# A nanobody against the molybdopterin synthase sulfur carrier subunit

The nanobody covered a surface formed by two short helices and their neighboring loops on the molybdopterin synthase sulfur carrier subunit from Microbacteriaceae. Small and hydrophobic side chains lay there among acidic and basic ones.

Target sequence: MTRATLRFFAAARAAVGLDEQVVELPDDERATVGRLLAEVRPVEGTSAADWRDVLLRCSFLVDGLTTRDREQLVADGDVVDVMPPFAGG

Starting nanobody: QVQLAETGGGLVQPGGARTLSCAASESKIRLDVMGWYRQAPGKPRELVAEITALGRTIYGDSLKGRFTISRDNAANTVNLQMNNLAPEDTALYYCNAERFIGYGIVEYWGQGTQVTVSS

In silico complex, binder last:
């Protein structure tokens, strides 16, 4: 069981409508950034299409590492920061 | 390459019910999100419903609580139960699936199954 906190910044926070979301993945071979992100549901009144468009441009900070690879492994208790591009924000 | 196959379309009377089903050609591939979209003649394609691997759902605004999505992760199938069907539900219904891998989102689409609601 992998429990992680996704934190959303700038355009990502606006697109989701949340500051953060806790996601708990059942026992599985690999907990990845992609699998956590796929469980994000924007709050009612926001567009899922807008969220996916913003997400495609985001990078992720996991355990001190910045990556765009959705196969990045995530450990139990990790915080994943979802960060849109600085210039395009 | 994953292929999606829809079944369950056809002609139905107003007020009727119908279940659409979609199966992925690969039962062991991980599909993060599965769902249904529809397109009526002369209208843009719109979301009907989607469901994540953990069972979290989003429904399109126009459904008024008449549709229920469910999935079987072991079989990589997704179902759409449609109740109290009306002429405005007439459309080509497409199965969709997504994988969140690499640097993007990989999408798969079925060929669609027609649902026609007429008296």
């Amino acid at each position: 069981m992998t429990r992680a906190t996704l934190r959303f910044f700038a355009a990502a926070r606006a697109a989701v409508g949340l500051d953060e979301q806790v996601v708990e993945l059942p026992d599985d071979e690999r907990a990845t950034v992609g699998r956590l992100l796929a469980e994000v549901r924007p709050v009612e009144g926001t567009s899922a299409a807008d969220w996916r468009d913003v997400l495609l441009r985001c990078s992720f900070l996991v355990d001190g590492l910045t990556t765009r690879d959705r196969e990045q492994l995530v450990a139990d208790g990790d915080v994943v920061d979802v960060m849109p591009p600085f210039a395009g924000g | 390459q994953v292929q999606l196959a829809e079944t369950g379309g056809g002609l139905v009377q107003p007020g009727g019910a119908r279940t659409l089903s979609c199966a992925a050609s690969e039962s062991k591939i991980r599909l993060d999100v599965m769902g249904w979209y529809r397109q009526a003649p002369g209208k843009p394609r719109e979301l009907v419903a989607e469901i994540t691997a953990l069972g979290r759902t989003i429904y399109g605004d126009s459904l008024k609580g008449r549709f229920t999505i469910s999935r079987d992760n072991a079989a990589n199938t997704v179902n759409l139960q449609m109740n109290n069907l009306a002429p405005e539900d007439t459309a080509l219904y497409y199965c969709n699936a997504e994988r969140f891998i690499g640097y993007g989102i990989v999408e798969y689409w079925g060929q669609g199954t027609q649902v026609t609601v007429s008296s």

Residues were numbered sequentially along each chain, without an antibody numbering scheme. All structures and effects on binding were computed rather than measured, and may be mistaken.

At the start, the nanobody's CDR1 loop lay beside the target's Arg35 and Ala38. CDR2 surrounded the target's Glu39 and Arg41, while CDR3 reached from the helix bearing Gly34, Leu37 and Ala38 to the loop spanning Arg68 to Glu71. A script chose the edits, and each round was built on and compared with the current lead, initially the starting nanobody.

## The helix face and its neighboring loops

Round 1, R56H+I58W+F100I, was inferior to the starting design by the score. The binder's Phe100 had rested on the target's Gly34, Leu37, Ala38 and Leu55. Isoleucine kept Gly34 and Ala38 and met Arg70, but lost both leucines, so a branched chain may have covered this patch less well than a ring. In CDR2, His56 hydrogen-bonded to the target's Glu39 without the old arginine's packing, and Trp58 added Glu39 to its contact with Arg41. The binder's Ala53 and Leu54 lost their backbone hydrogen bonds to Glu39.

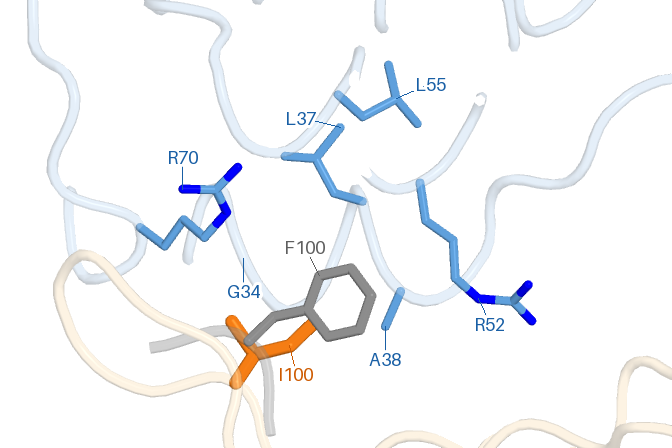
F100I, with the old side chain in gray, the new one in orange, and target residues including Gly34, Leu37, Ala38 and Leu55 in blue. These views use one predicted model apiece and draw its polar contacts as dashes; the text follows the consensus of the predictions, so the two can differ.

In round 2, A53E came out ahead in the prediction and became the current lead. Alanine at this CDR2 position had offered only a backbone hydrogen bond to the target's Glu39. Glutamate kept it and added a salt bridge to the target's Arg35, which apparently outweighed placing a negative charge near Asp27 and Glu39.

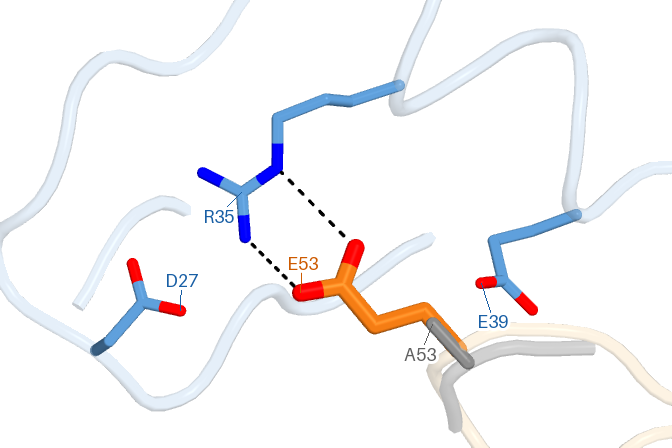
A53E with the target's Asp27, Arg35 and Glu39.

V33G+L54I+F100D fell far behind in the prediction in round 3. The binder's Asp100 formed a salt bridge with the target's Arg70 but gave up the ring's packing on the helix, probably a poor trade on a nonpolar patch. Nearby, the binder's Gly102 lost its backbone bond to Arg70, and Tyr103 left the target's Arg68 and Asp69. Ile54 no longer reached the target's Leu25, and Gly33 lacked even valine's faint contacts.

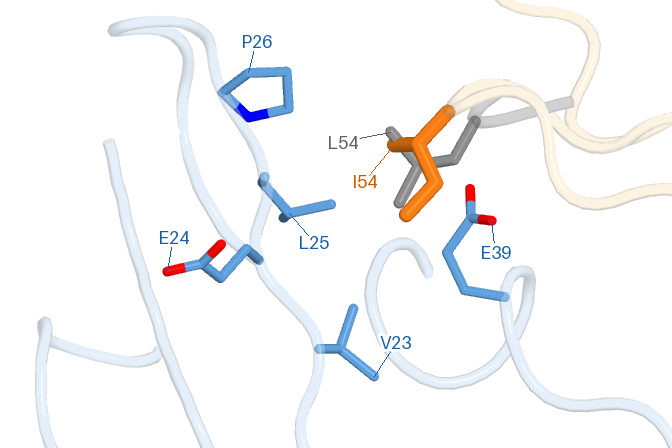
L54I with the target's Leu25, Pro26 and Glu39.

Round 4 tested G102S, which proved inferior by the score. Serine preserved the backbone pairing of this CDR3 position with the target's Arg70 and added a hydrogen bond to Asp69. However, the binder's Tyr103 lost its backbone bond to Arg70, and Arg30 lost a salt bridge to the target's Glu29. Those losses may have outweighed the new bond.

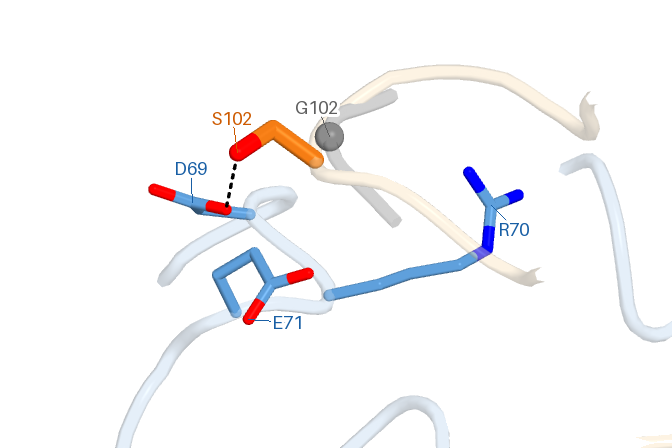
G102S with the target's Asp69, Arg70 and Glu71.

## Around the target's Arg35, Glu39 and Arg41

Round 5 combined R30Q+T52H+R56N and was far inferior by the score. The variant could not be placed reliably on the target, so its contacts were unknown. In the current lead, the binder's Arg30 paired with the target's Glu29, while Thr52 and Arg56 both hydrogen-bonded to Glu39 and lay against Arg41. Changing both partners of Glu39 together may have unsettled CDR2.

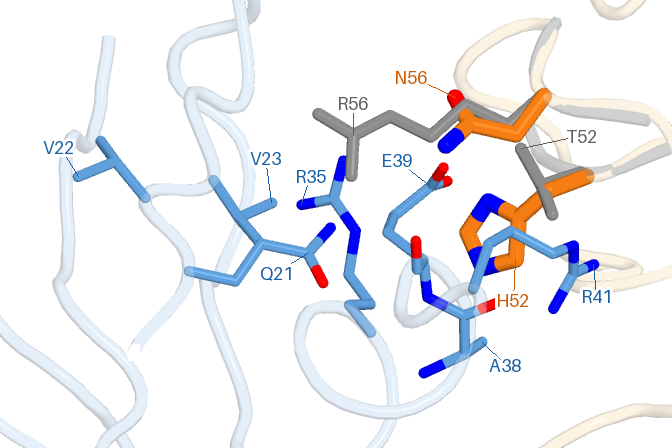
R56N and T52H near the target's Ala38, Glu39 and Arg41, with the variant overlaid on the earlier design's pose.

The prediction put R30Y+F100I+I101N far behind in round 6. The binder's Tyr30 found no lasting partner in place of the salt bridge to the target's Glu29, and Ile100 again missed the target's Leu37. Asn101 exchanged isoleucine's packing on the target's Glu71 for a backbone hydrogen bond to Arg70. In CDR2, Leu54 also slipped off the target's Pro26.

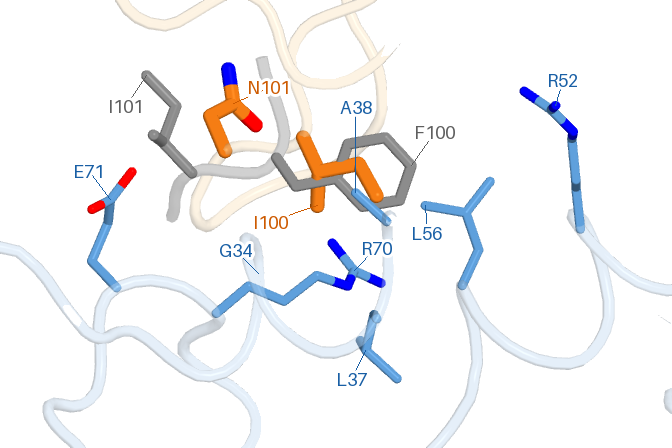
F100I and I101N with the target's Gly34, Leu37, Ala38, Arg70 and Glu71.

Round 7, R30P+L54E+I105L, was also far inferior by the score. No dependable binding arrangement emerged. The binder's Leu54 had lain against the target's Leu25, Pro26 and Glu39, where a glutamate would plausibly meet both nonpolar surface and a like charge. Proline removed the charge that paired with the target's Glu29, and I105L reshaped the side chain resting on the target's Leu56.

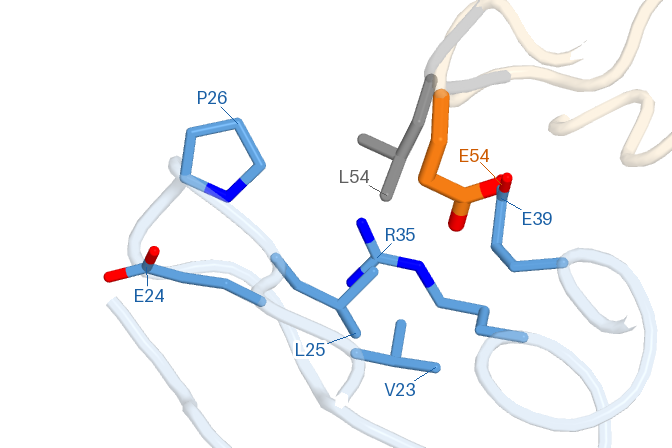
L54E near the target's Leu25, Pro26 and Glu39, with the variant superimposed on the earlier design's pose.

With T52L+I58T+F100D, round 8 came out far behind in the prediction. Its position on the target was uncertain. The edits removed the binder's Thr52 hydroxyl beside the target's Glu39, shrank the side chain covering the target's Arg41 and Trp51, and replaced the ring on the helix with a charge. Any of these could have contributed.

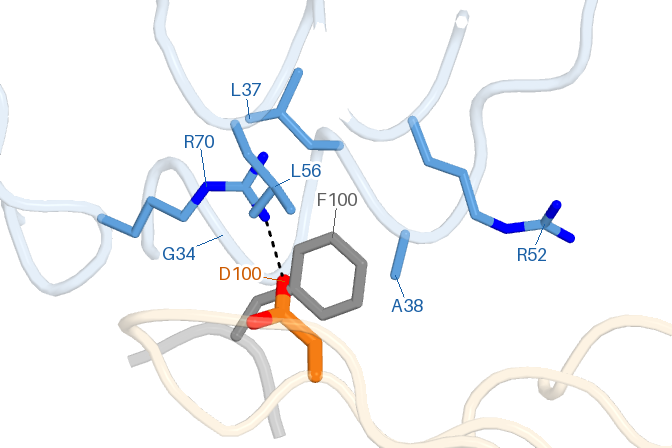
F100D with the target's Gly34, Leu37, Ala38 and Arg70.

Round 9 brought T52I+E98A+F100Y, far inferior to the current lead by the score. Again the model gave no trustworthy placement. Isoleucine could not supply threonine's side-chain hydrogen bond to the target's Glu39, and alanine could not replace Glu98's salt bridge to the target's Arg52. Tyrosine kept a ring at binder position 100, but could not be judged separately.

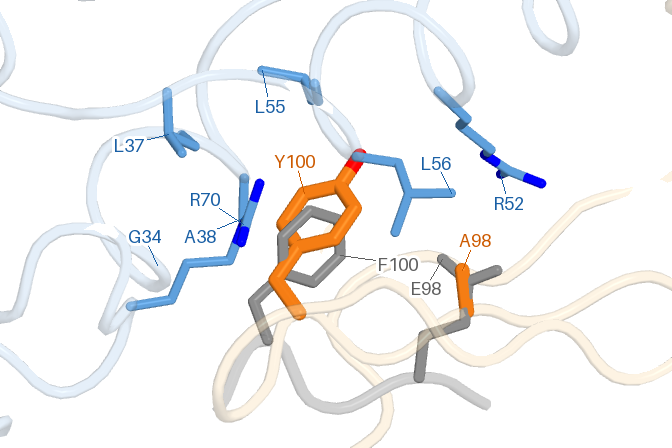
F100Y and E98A with the target's Leu37, Ala38, Arg52 and Leu55.

In round 10, T52R alone came out far behind in the prediction. The new arginine still touched the target's Glu39, but hydrogen-bonded to the backbone of Ala38 instead and brought its charge close to the target's own Arg52. The binder's Glu50 and Ile58 both lost contact with the target's Arg41, and Arg56 stopped packing on Glu39. This suggested that the site suited a small hydrogen-bonding residue, consistent with the histidine, leucine and isoleucine variants.

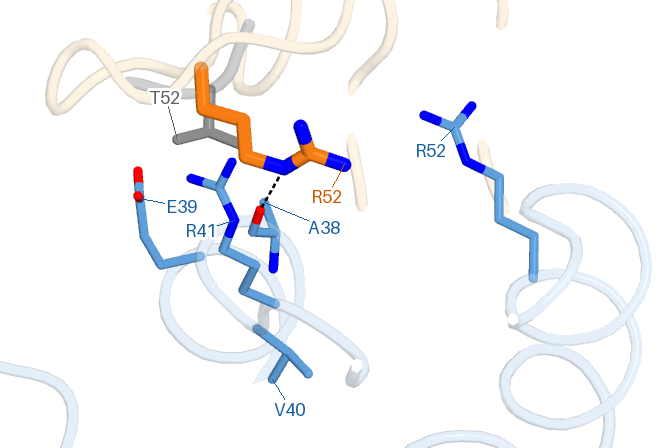
T52R with the target's Ala38, Glu39, Arg41 and Arg52.

E50K+R56E+I101A, in round 11, was far inferior by the score. The complex was too uncertain for contacts to be read, but two charge reversals offered a likely explanation. Lysine replaced the binder's Glu50, which had bridged the target's Arg41 and Arg52, and glutamate replaced an arginine beside the target's Glu39. Alanine also shortened the side chain that had met the target's Glu71.

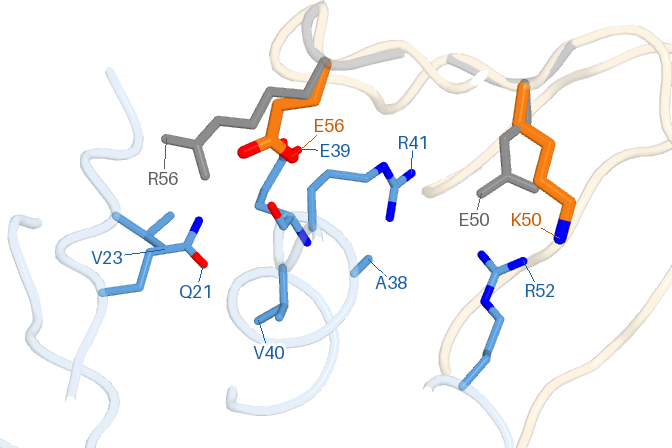
R56E and E50K near the target's Glu39, Arg41 and Arg52, with the variant laid over the earlier design's pose.

## CDR3 and the contacts flanking it

Round 12, R30T+I101M+G104L, landed far behind in the prediction. Threonine lost the arginine's salt bridge to the target's Glu29 and its packing on Arg35. In CDR3, Met101 only grazed the target's Glu71, and Leu104 made little contact with Leu56 or Arg70. Although the binder's Phe100 gained packing on Arg70, the new side chains seemed to offer little in return.

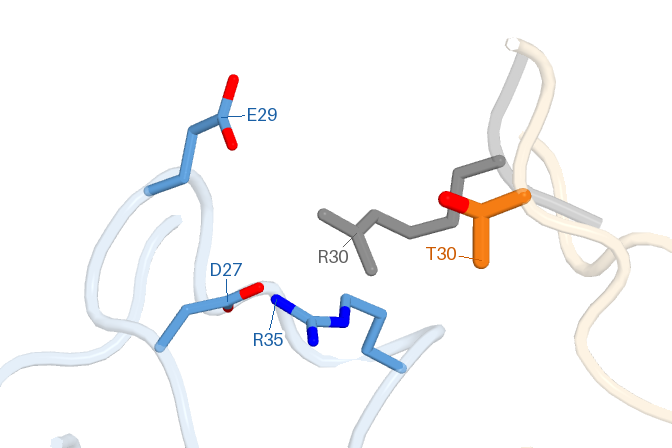
R30T with the target's Asp27, Glu29 and Arg35.

For round 13, E53D+F100I+I101V was far inferior by the score. The shorter aspartate at binder position 53 lost the salt bridge to the target's Arg35 while remaining near the like-charged Glu39. Ile100 once more lacked the contact with the target's Leu37, and Val101 only brushed Arg70 and Glu71. The binder's Tyr103 also lost its backbone bond to Arg70.

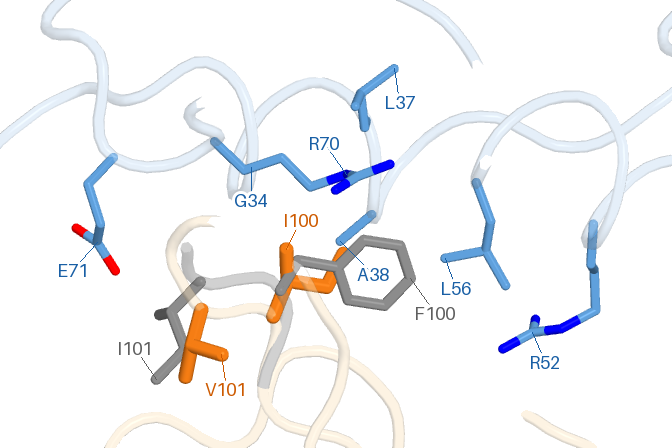
F100I and I101V with the target's Gly34, Leu37, Ala38, Arg70 and Glu71.

Round 14 tried I58W+F100I+Y103D and came out far behind in the prediction. The binder's Tyr103 had covered the target's Arg68 and Asp69 and made a backbone bond to Arg70, whereas aspartate held no stable contact. Ile100 touched only the target's Gly34 and Arg70, and Trp58 kept Arg41 but lost Trp51. Removing both rings probably left CDR3 poorly seated.

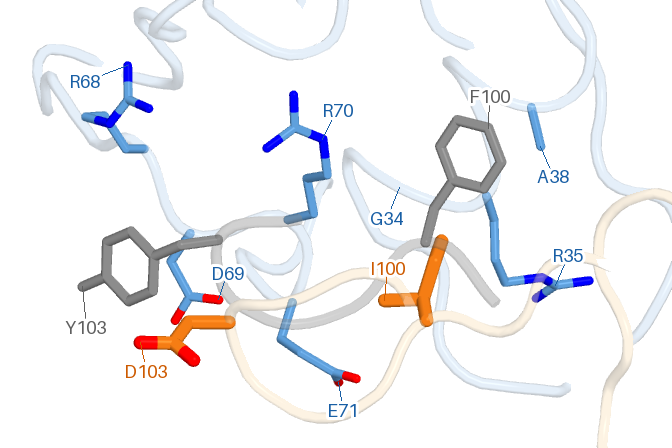
F100I and Y103D with the target's Gly34, Ala38, Arg68, Asp69 and Arg70.

In round 15, R56N+I58L+F100Y was superior by the score, and all three edits joined A53E in the current lead. Tyr100 retained the ring's contacts with the target's Gly34, Leu37 and Ala38 and also reached Leu55. Asn56 hydrogen-bonded to the target's Glu39 without arginine's packing, while Leu58 shifted from the target's Arg41 and Trp51 to Pro42. The binder's Glu107 gained a salt bridge to the target's Arg52 as Glu50 lost one.

No single edit could take the credit. R56N and F100Y had appeared in rounds 5 and 9, each time with Thr52 replaced, which suggested that their companion edits had caused those setbacks.

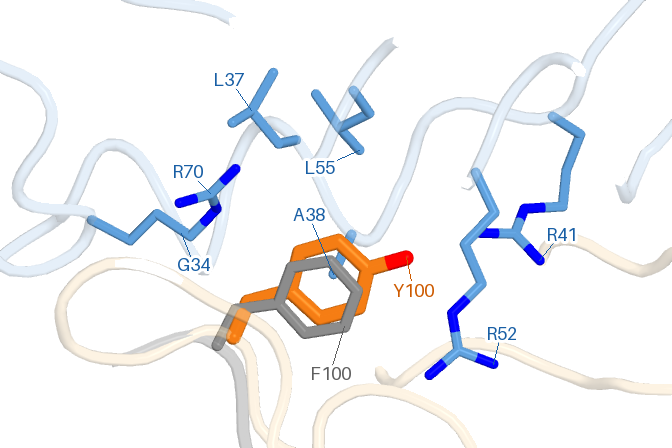
F100Y with the target's Gly34, Leu37, Ala38 and Leu55.

## The edges of the interface

D32Y+L54M+G102S came out ahead in the prediction in round 16 and was carried forward as the current lead. Met54 kept leucine's contacts with the target's Leu25, Pro26 and Glu39, and Ser102 again added a hydrogen bond to Asp69. Tyr32 lost aspartate's contact with the target's Ala38 and made no persistent new one. Elsewhere in CDR1, Lys28 formed a salt bridge with the target's Glu29, while Arg30 switched from Glu29 to Asp28 and stopped packing on Arg35. The binder's Thr52 no longer touched Arg41.

The new CDR1 pairings may have helped. Since G102S had been inferior alone, it was either tolerated here or useful only in this setting.

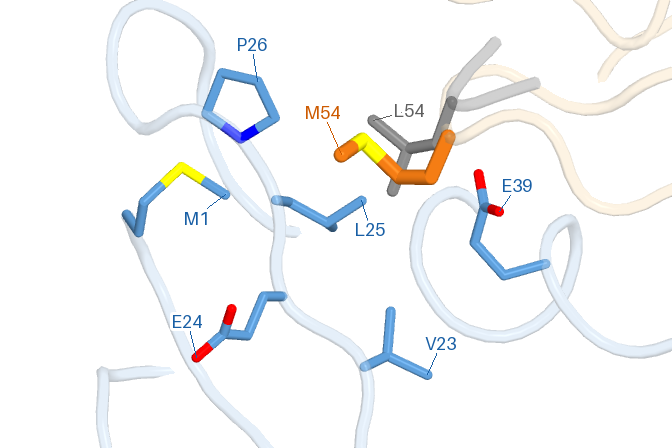
L54M with the target's Leu25, Pro26 and Glu39.

Round 17, L58F+S102L+I105V, was far inferior by the score. In the current lead, the binder's Leu58 touched the target's Arg41, Pro42 and Trp51, but phenylalanine kept only Arg41. Leu102 preserved the backbone pairing with the target's Arg70 and traded the Asp69 hydrogen bond for packing on Glu71, while the binder's Arg99 lost its salt bridge to Glu71. Val105 still met the target's Leu56, making the other two edits likelier causes.

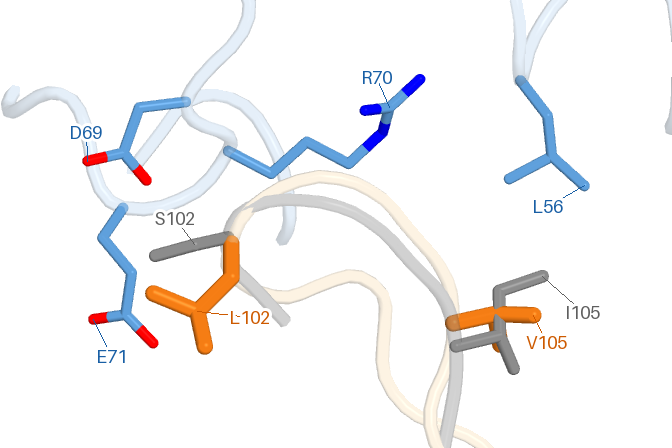
S102L and I105V with the target's Leu56, Asp69, Arg70 and Glu71.

The prediction placed E53D+I101E+G104E far behind in round 18. This time Asp53 kept the salt bridge to the target's Arg35. Glu101 and Glu104, like the residues they replaced, scarcely met the target. The binder's Met54 lost the target's Leu25, but a few contacts appeared elsewhere, so the contacts did not explain a drop this large.

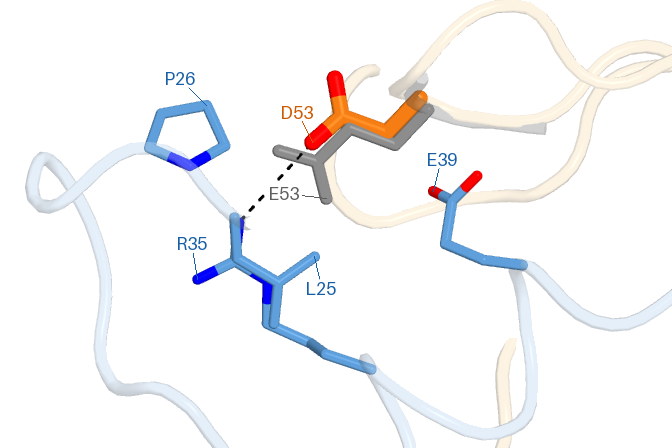
E53D with the target's Leu25, Pro26, Arg35 and Glu39.

Round 19 tested E53L, which was inferior by the score. Leucine kept the backbone hydrogen bond to the target's Glu39 and removed the like-charge pairing, but gave up the salt bridge to Arg35. The binder's Lys28 also lost the target's Glu29, although Arg30 regained it and Glu98 paired with Arg41. Together with round 2, this suggested that glutamate's bridge to Arg35 was worth its nearness to Glu39.

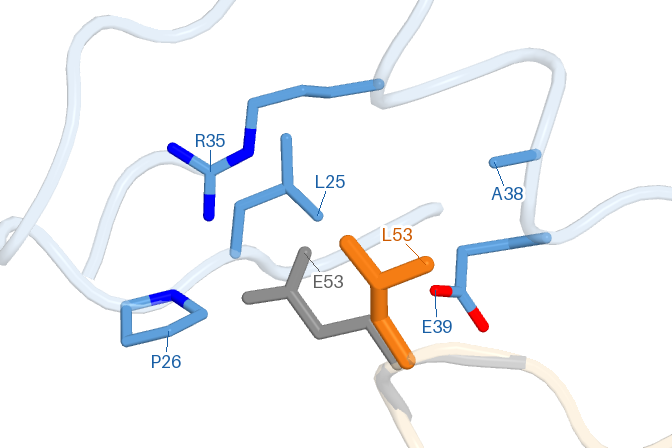
E53L with the target's Arg35, Ala38 and Glu39.

## The whole interface

The best design overall came from round 16 and carried D32Y+A53E+L54M+R56N+I58L+F100Y+G102S. It was far superior to the start by the score, and its interface was predicted with confidence.

Final nanobody: QVQLAETGGGLVQPGGARTLSCAASESKIRLYVMGWYRQAPGKPRELVAEITEMGNTLYGDSLKGRFTISRDNAANTVNLQMNNLAPEDTALYYCNAERYISYGIVEYWGQGTQVTVSS

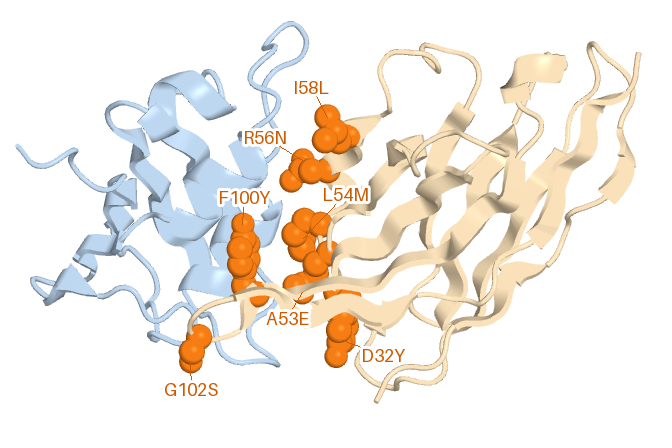
The final complex, with the target in pale blue, the binder in pale orange, and side chains that differ from the start as orange spheres.

The predictions favored a CDR2 built around the target's Glu39, with a small hydrogen-bonding threonine at binder position 52 and asparagine or arginine at 56. They favored glutamate at 53 for the target's Arg35, the clearest gain from a single edit, and retained Glu50 opposite the target's Arg41 and Arg52. Methionine or leucine at 54 covered the target's Leu25 and Pro26, and leucine or isoleucine at 58 lay by Arg41 and Trp51.

In CDR3, the favored designs had an aromatic ring at 100 over the target's Gly34, Leu37 and Ala38, and Tyr103 against Arg68 and Asp69. Glycine or, depending on context, serine at 102 paired with the backbone of the target's Arg70, and Ile105 rested on Leu56. In CDR1, the basic Lys28 and Arg30 met the target's Glu29 and Asp28.

The predictions argued most directly against arginine at binder position 52 and against giving up the acid at 53. On weaker evidence from combined edits, they also disfavored other bulky residues at 52, large rings at 58, reversed charges at 50 and 56, loss of the rings at 100 and 103, and replacement of Arg30 or Ile101.